A binder for this site has to cover an exposed methionine while satisfying the polar groups all around it. The target is the stage 0 sporulation protein A homolog from Youngiibacter, and its methionine sits on a helix that also carries a glutamate and an arginine, beside a strand and a loop glutamine. Burying the greasy side chain is useful only if these neighbors find partners to replace the water they lose.

The target sequence: MKEQTIVIGHSSMSVIEKLRTSLERRGYRIYAFQSIEEVLRTARRVKPDIVIMPLEIGGSSTVATARVLESDFVTSVVFIVDQPEGPFRKTLETMNLYAYITFPMTLDSLYKTVELAVNTSRKILELKLKLLEVEKKLEGRITVEKAKGILMKEENMTEEEAFACLRKMAMDMCLPMEKAAKAVVSHGFRKE

The starting nanobody (VHH): EVQLQESGGGLVQAGGSLRLSCAASGRTFSIDSMGWFRQAPGKEREFVAEIQWSGDRTYYADSVKGRFTISRDNAKNTVYLQMNSLKPEDTAVYYCAANVPSSPQTFYWGQGTQVTVSS

Co-folded model of the target and the binder:
Amino acid sequence: MKEQTIVIGHSSMSVIEKLRTSLERRGYRIYAFQSIEEVLRTARRVKPDIVIMPLEIGGSSTVATARVLESDFVTSVVFIVDQPEGPFRKTLETMNLYAYITFPMTLDSLYKTVELAVNTSRKILELKLKLLEVEKKLEGRITVEKAKGILMKEENMTEEEAFACLRKMAMDMCLPMEKAAKAVVSHGFRKE
Amino acid sequence: EVQLQESGGGLVQAGGSLRLSCAASGRTFSIDSMGWFRQAPGKEREFVAEIQWSGDRTYYADSVKGRFTISRDNAKNTVYLQMNSLKPEDTAVYYCAANVPSSPQTFYWGQGTQVTVSS
């Protein structure tokens, strides 16, 4: 089982220490940084369950970094916000953001919010990775069908002959069927 | 490993001043920030002041703003806390902290130096 890991970004030692101390008591492994760059680099390396950071660190927006982390399936972000209304709400709606933290808050509220965020992040990342796998398989099937169509039309093969041809090409090239098919779609069939 | 050594604590009368120093030493490292926390008897450790290496930005707890000044030596990994207009409420063990990004375990801490402000 993977240890539960959190990356914290914040410009303030005070906030970092409060969060780190509280969350380490709950058994989380904490990495904490005062720069957006270190947060991103470390998050990519360790793939934490969540990243906690405000909308700005040192006057620089964190929103773009949060979007990169989400789009690359690295982790989910929990924002520290002063005001959860207005323009921030629209930012939330464009992201798969599952929680935010507003200070002041009780330790009990912090623990419950983080626990829910960590558990939800694990499930959503799992689902996103599965969806990507299914999409890749579908794209592969479409490419194989296109290649079969080219072989049937241009080389006067039956469907069975075209499929066998693609399988042989894949075996000869030591490639997956989809890659051999992509070669046919991109460059046409070439007899050896 | 980074080691932090505080100095400059002691006994002082209310209204007086003290200057604390903290030097960071050890094998090759970089520092993002250094700061001070304090712990009075029976209380939790609380933030006092921080200086960030990039841009020399400083931050202070509300209870010390205007009285304490944090600064650093550009040529050394050393931070100073100038404490003016000291009050009995400032009595505590003062701890130096350093944020070293190469370490995943957050801050390095000094062993502390006692500051006692008599009324």

Numbering runs sequentially along each chain, not by an antibody scheme. Every structure and effect on binding here is a computed, presumably sensible guess, and none has been measured.

In the starting model, binder F37 in the framework and F107 in CDR3 rest against target M13 and E17, with F107 also reaching I16. Binder R45 forms a salt bridge to E17, while binder S33, E50 and N99 hydrogen-bond to target Q34. This design is the first running best, and each variant is made from the running best and compared with it.

If N99D/P101G is made in CDR3, the binder is predicted to bind far worse. N99 lies against target Q34 and hydrogen-bonds to it, while P101 only grazes target F33 and E38. The variant has no reliable pose to inspect, but aspartate cannot donate a hydrogen bond as asparagine does, and glycine may loosen the loop.

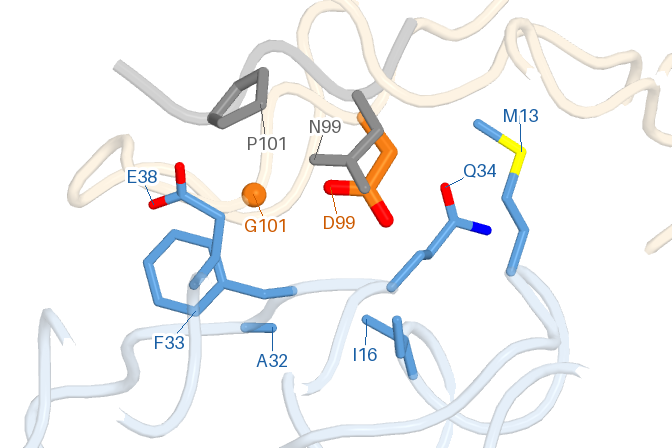
N99D/P101G overlaid on the earlier pose near target F33, Q34 and E38, with old side chains gray, new ones orange and target residues blue. Throughout, dashed lines are the polar contacts of just the one model drawn; a bond that most other predictions lack is treated as absent in the text.

With S33M/A98G, predicted affinity falls steeply, and the model cannot place the binder with confidence. Methionine removes the CDR1 hydroxyl that bonds to target Q34 and needs more room. Glycine takes away a CDR3 methyl group at the edge of target M13. Either could be responsible.

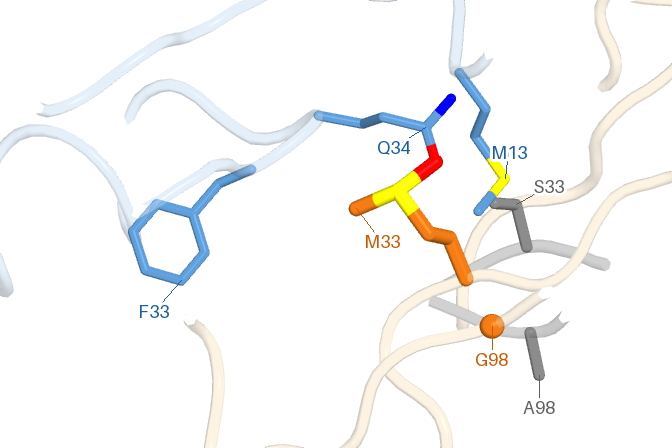
S33M/A98G beside target M13, F33 and Q34.

S33T/F107Y produces weaker predicted binding and an uncertain pose. Both edits look conservative: threonine keeps a hydroxyl for target Q34, and tyrosine keeps the ring that covers target M13, I16 and E17. Yet the added methyl might crowd the glutamine, and tyrosine's hydroxyl might be buried without a partner.

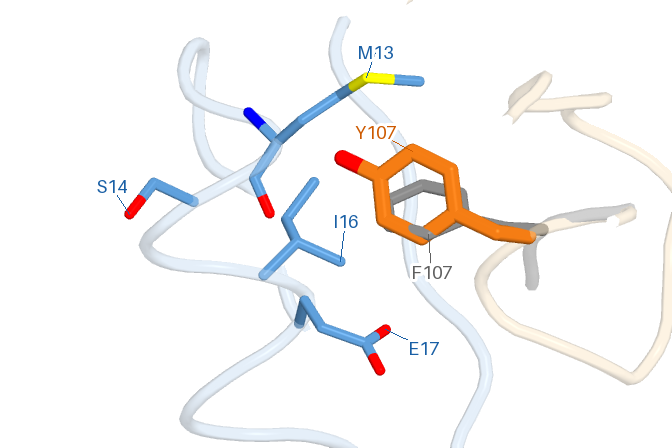
F107Y overlaid on the earlier pose, with target M13, I16 and E17.

If S33L/Y59V is made, the binder is expected to bind much worse. Y59 in CDR2 has no lasting contact with the target, so suspicion falls on leucine, which brings bulk and cannot replace serine's hydrogen bond to target Q34. With paired edits and no dependable pose, that remains an inference.

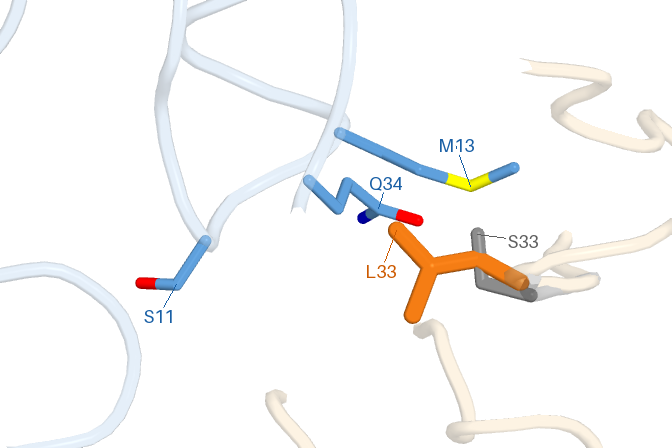
S33L overlaid on the earlier pose, with target S11, M13 and Q34.

With P104H/T106Q in CDR3, computed affinity drops sharply and no clear pose emerges. T106 sits against target R20 and A32, where the longer glutamine may fit poorly. P104 makes no consistent contact, but proline restricts the backbone, so replacing it could reshape the loop.

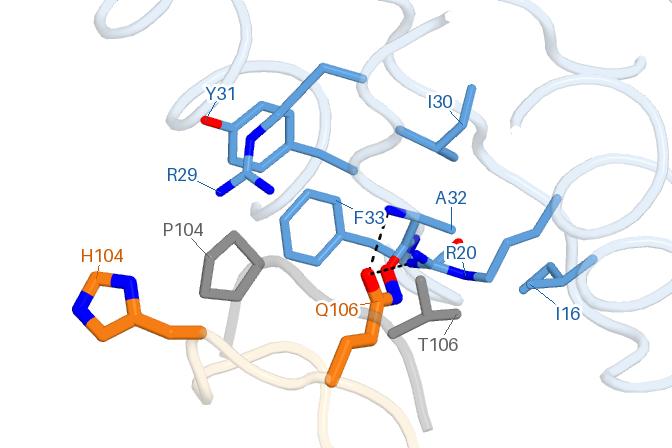
P104H/T106Q near target R20, Y31 and A32.

N99D/P101I gives far weaker predicted binding, again without a trustworthy pose. Position 101, at the fringe of target F33 and E38, now has a bulky side chain, and the result matches the glycine version. That points toward the shared N99D, which puts a charge where an amide bonded to target Q34, although both variants also lose the proline.

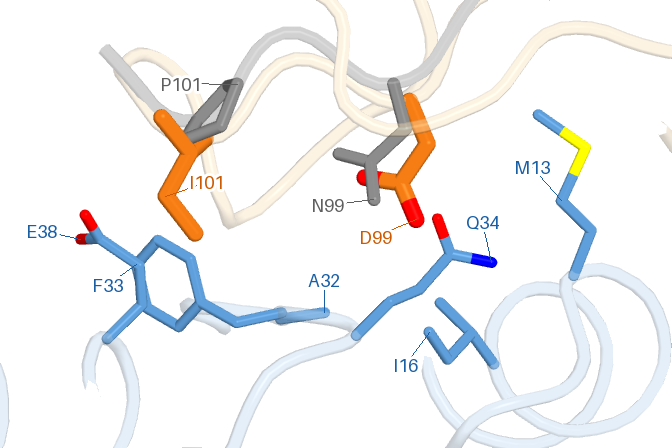
N99D/P101I overlaid on the earlier pose, with target F33, Q34 and E38.

If E50P/F107Y is made, the model expects far worse binding and finds no convincing placement. E50 in CDR2 lies against target M13 and hydrogen-bonds to both its backbone and target Q34. Proline cannot make those side-chain bonds and may distort the binder's strand, on top of any cost from tyrosine against the target helix.

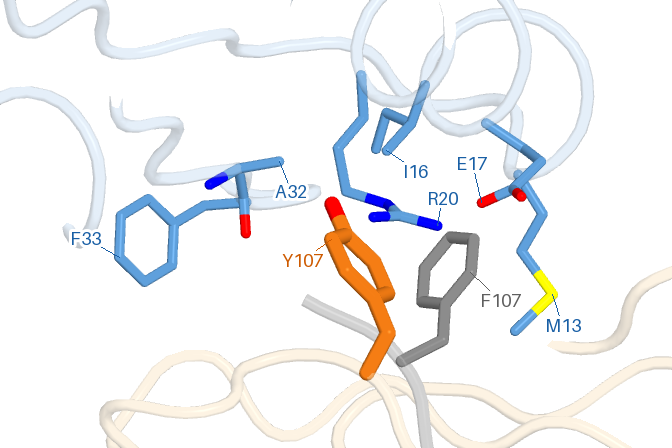
F107Y overlaid on the earlier pose, with target M13, I16, E17 and R20.

With P101H/F107L, predicted affinity falls a long way. Leucine is still hydrophobic, but it lacks the broad, flat face that phenylalanine presents to target M13, I16 and E17. Histidine also replaces a proline that skims target F33 and E38, and the pose is too uncertain to separate the effects.

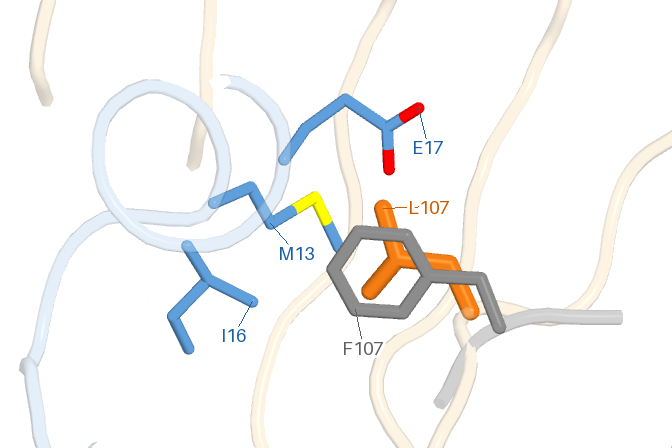
F107L beside target M13, I16 and E17.

P104L/F107L produces much weaker computed binding and no settled pose. This time the accompanying edit is at a position with no persistent target contact. The likeliest common cause is the loss of the ring against the target helix, though each F107L variant also removes a CDR3 proline.

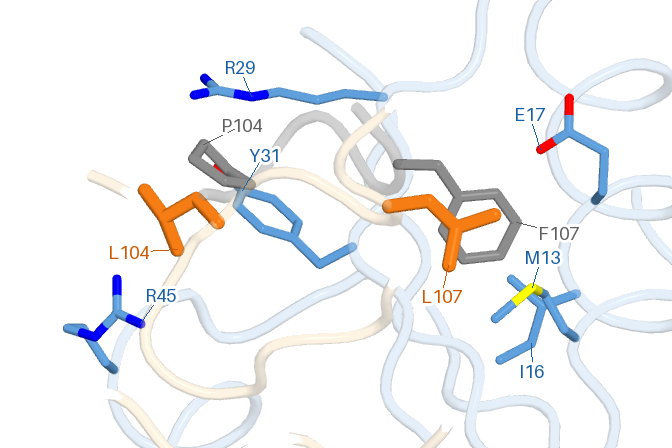
P104L/F107L with target M13, I16, E17 and Y31.

If S33R/A97D is made, the binder is predicted to bind far worse, with no reliable placement. A long, charged arginine replaces the serine bonded to target Q34. At the base of CDR3, aspartate replaces an alanine that just reaches target M13, and a carboxylate would probably be costly to bury against methionine.

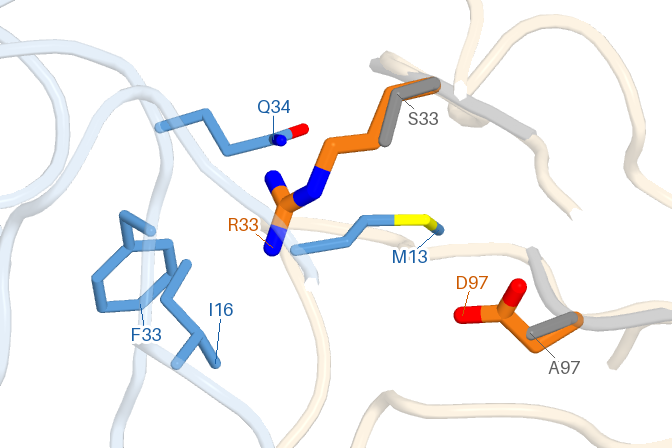
S33R/A97D overlaid on the earlier pose, with target M13 and Q34.

With Q52K/P101T, predicted affinity rises. In CDR2, lysine keeps the hydrogen bond that glutamine made to the backbone of target S11, and a charged donor may suit that spot. T101 gives up proline's faint contact with target F33 and E38. The contacts do not clearly explain the gain, but both edits carry forward into the new running best.

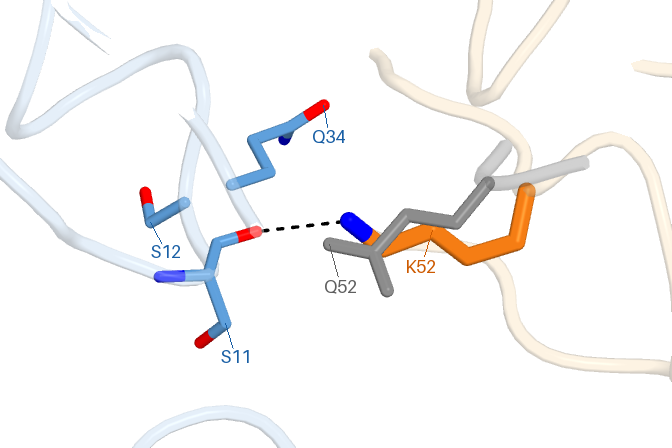
Q52K beside target S11, S12 and Q34.

G35Q/A98P yields far weaker predicted binding and an unresolved pose. G35 in CDR1 and A98 in CDR3 both brush target M13. Glutamine may fill space that the methionine needs, while proline removes a backbone hydrogen-bond donor and could bend the base of CDR3.

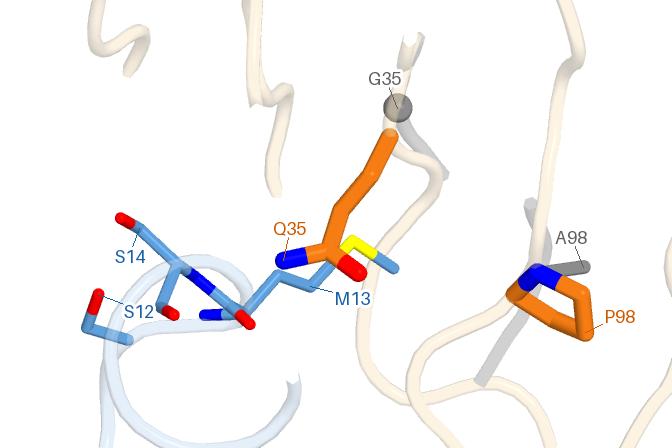
G35Q/A98P overlaid on the earlier pose, with target S12, M13 and S14.

If D32T/Q105G is made, the binder is predicted to bind far better. Q105 in CDR3 had no stable contact, but G105 uses its backbone to hydrogen-bond to target R20 and to the backbone of target A32. Glycine can adopt angles that other residues resist, which plausibly lets the loop meet the target strand. In CDR1, T32 only grazes target Q34, as D32 did, although removing a charge could contribute.

Nearby, binder F107 recovers its starting contact with target E17, binder T106 leaves target A32, and binder R45 no longer sits close to the like charge of target R20. This variant becomes the running best, with both edits kept.

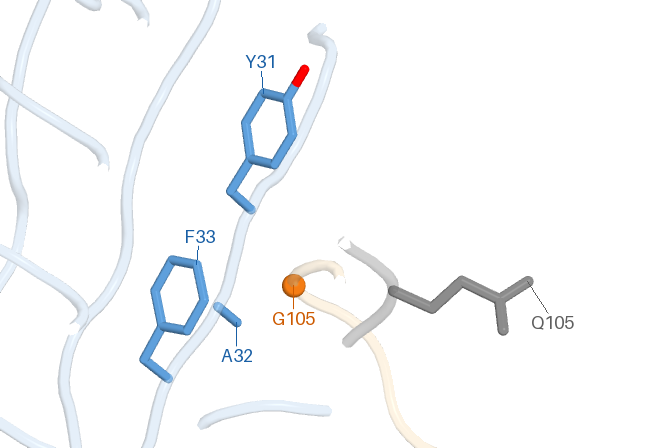
Q105G beside target Y31, A32 and F33.

With G35E/G105A, modelled affinity falls heavily and the pose becomes unreliable. Glutamate adds size and charge next to target M13. Alanine adds only a methyl, but that might disfavor the backbone shape through which G105 bonds to target R20 and A32.

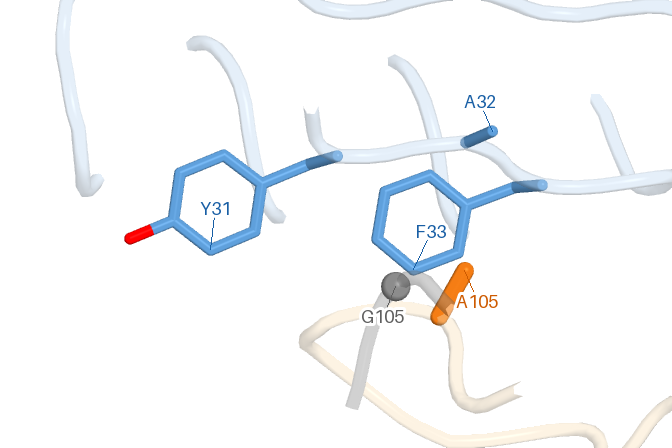
G105A overlaid on the earlier pose, with target Y31, A32 and F33.

S33A/A97V produces tighter predicted binding. Valine presses against target M13 where alanine hardly reached it, a natural match of hydrophobic side chains. A33 loses the hydrogen bond to target Q34 and only skims that residue and M13, while binder F107 gains contact with Q34. The serine's bond is therefore dispensable in this setting, perhaps because better packing repays it. Both edits join the running best.

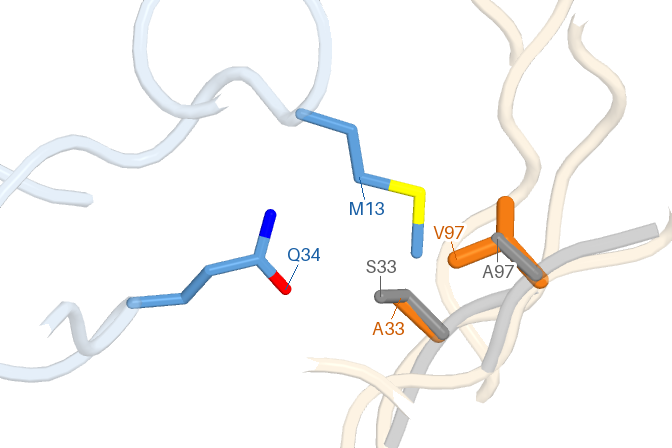
S33A/A97V beside target M13 and Q34.

If M34V/E50I is made, binding is expected to be far worse, and no firm pose is found. Isoleucine could offer target M13 a greasy surface, but it cannot reproduce E50's hydrogen bonds to the M13 backbone and target Q34. Binder M34 in CDR1 scarcely meets M13, so valine there may act through the nanobody's own packing.

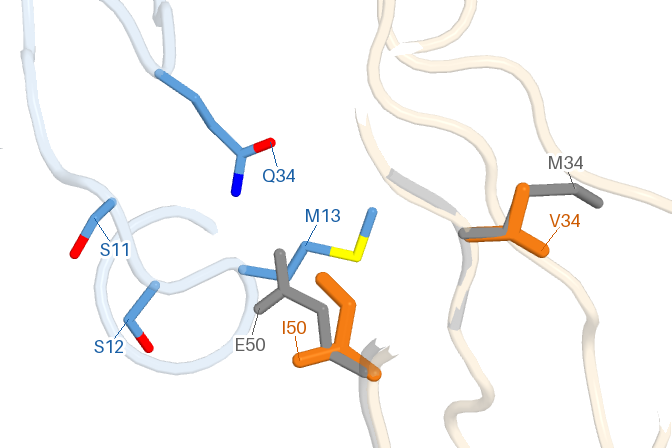
M34V/E50I overlaid on the earlier pose, with target S12, M13 and Q34.

With G105W/F107Q, predicted affinity plunges and the binder has no definite placement. The largest side chain replaces the glycine whose backbone bonds to target R20 and A32. Meanwhile, a flexible polar amide replaces the ring spanning target M13, I16, E17 and Q34. Either could disrupt the fit of CDR3.

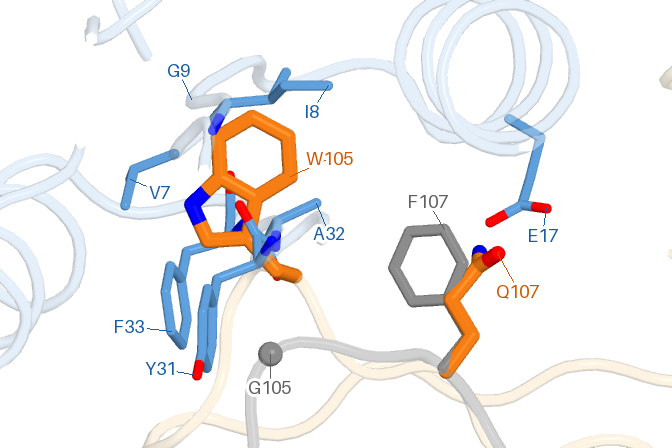
G105W/F107Q overlaid on the earlier pose, with target E17, Y31, A32 and F33.

A33L/F107Y gives much weaker predicted binding, without a dependable pose. Leucine may crowd target M13 and Q34 where alanine fits, and tyrosine adds a hydroxyl to a ring already surrounded by target residues. Both substitutions have appeared in earlier losses, though never alone.

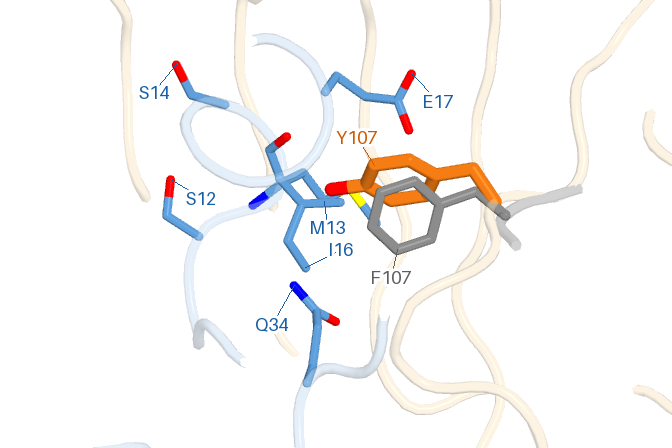
F107Y overlaid on the earlier pose, with target M13, I16, E17 and Q34.

The best design overall carries D32T/S33A/Q52K/A97V/P101T/Q105G. It has a confidently modelled interface and is predicted to bind far better than the start.

Its sequence: EVQLQESGGGLVQAGGSLRLSCAASGRTFSITAMGWFRQAPGKEREFVAEIKWSGDRTYYADSVKGRFTISRDNAKNTVYLQMNSLKPEDTAVYYCVANVTSSPGTFYWGQGTQVTVSS

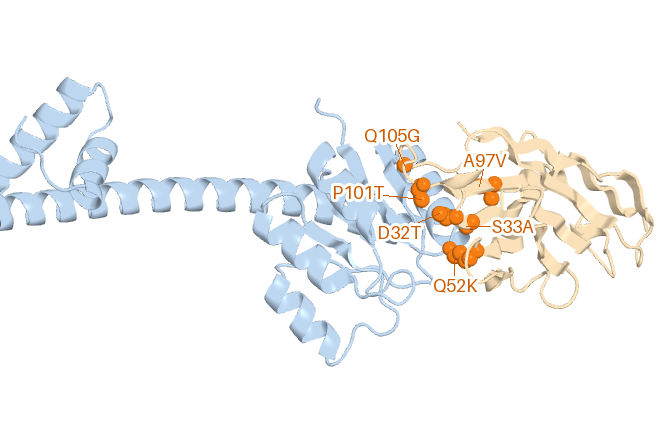
The whole final complex, with the target pale blue, the binder pale orange and side chains that differ from the start as orange spheres.

The predictions favor a close hydrophobic fit around target M13, built from binder F37, V97 and F107, with small residues at binder positions 33, 35 and 98. Around that center they favor well-placed polar groups: binder E50 for the M13 backbone and target Q34, binder N99 for Q34, and binder K52 for the backbone of target S11. In CDR3, glycine at 105 offers its backbone to target R20 and A32, and the backbone of binder S102 bonds to target E38. The framework contributes too, with binder E44 and R45 forming salt bridges to target R25 and E17, and binder F47 and W109 resting on target S14 and E17, respectively.

The predictions disfavor variants that replace F107, even with tyrosine or leucine, remove the carboxylate at 50, put aspartate at 97 or 99, or add bulk at 33, 35 or 105. Because the edits all come in pairs, these single-position preferences are inferences. Together they suggest a binder that encloses the methionine without crowding it and lets its CDR3 backbone reach the neighboring target strand.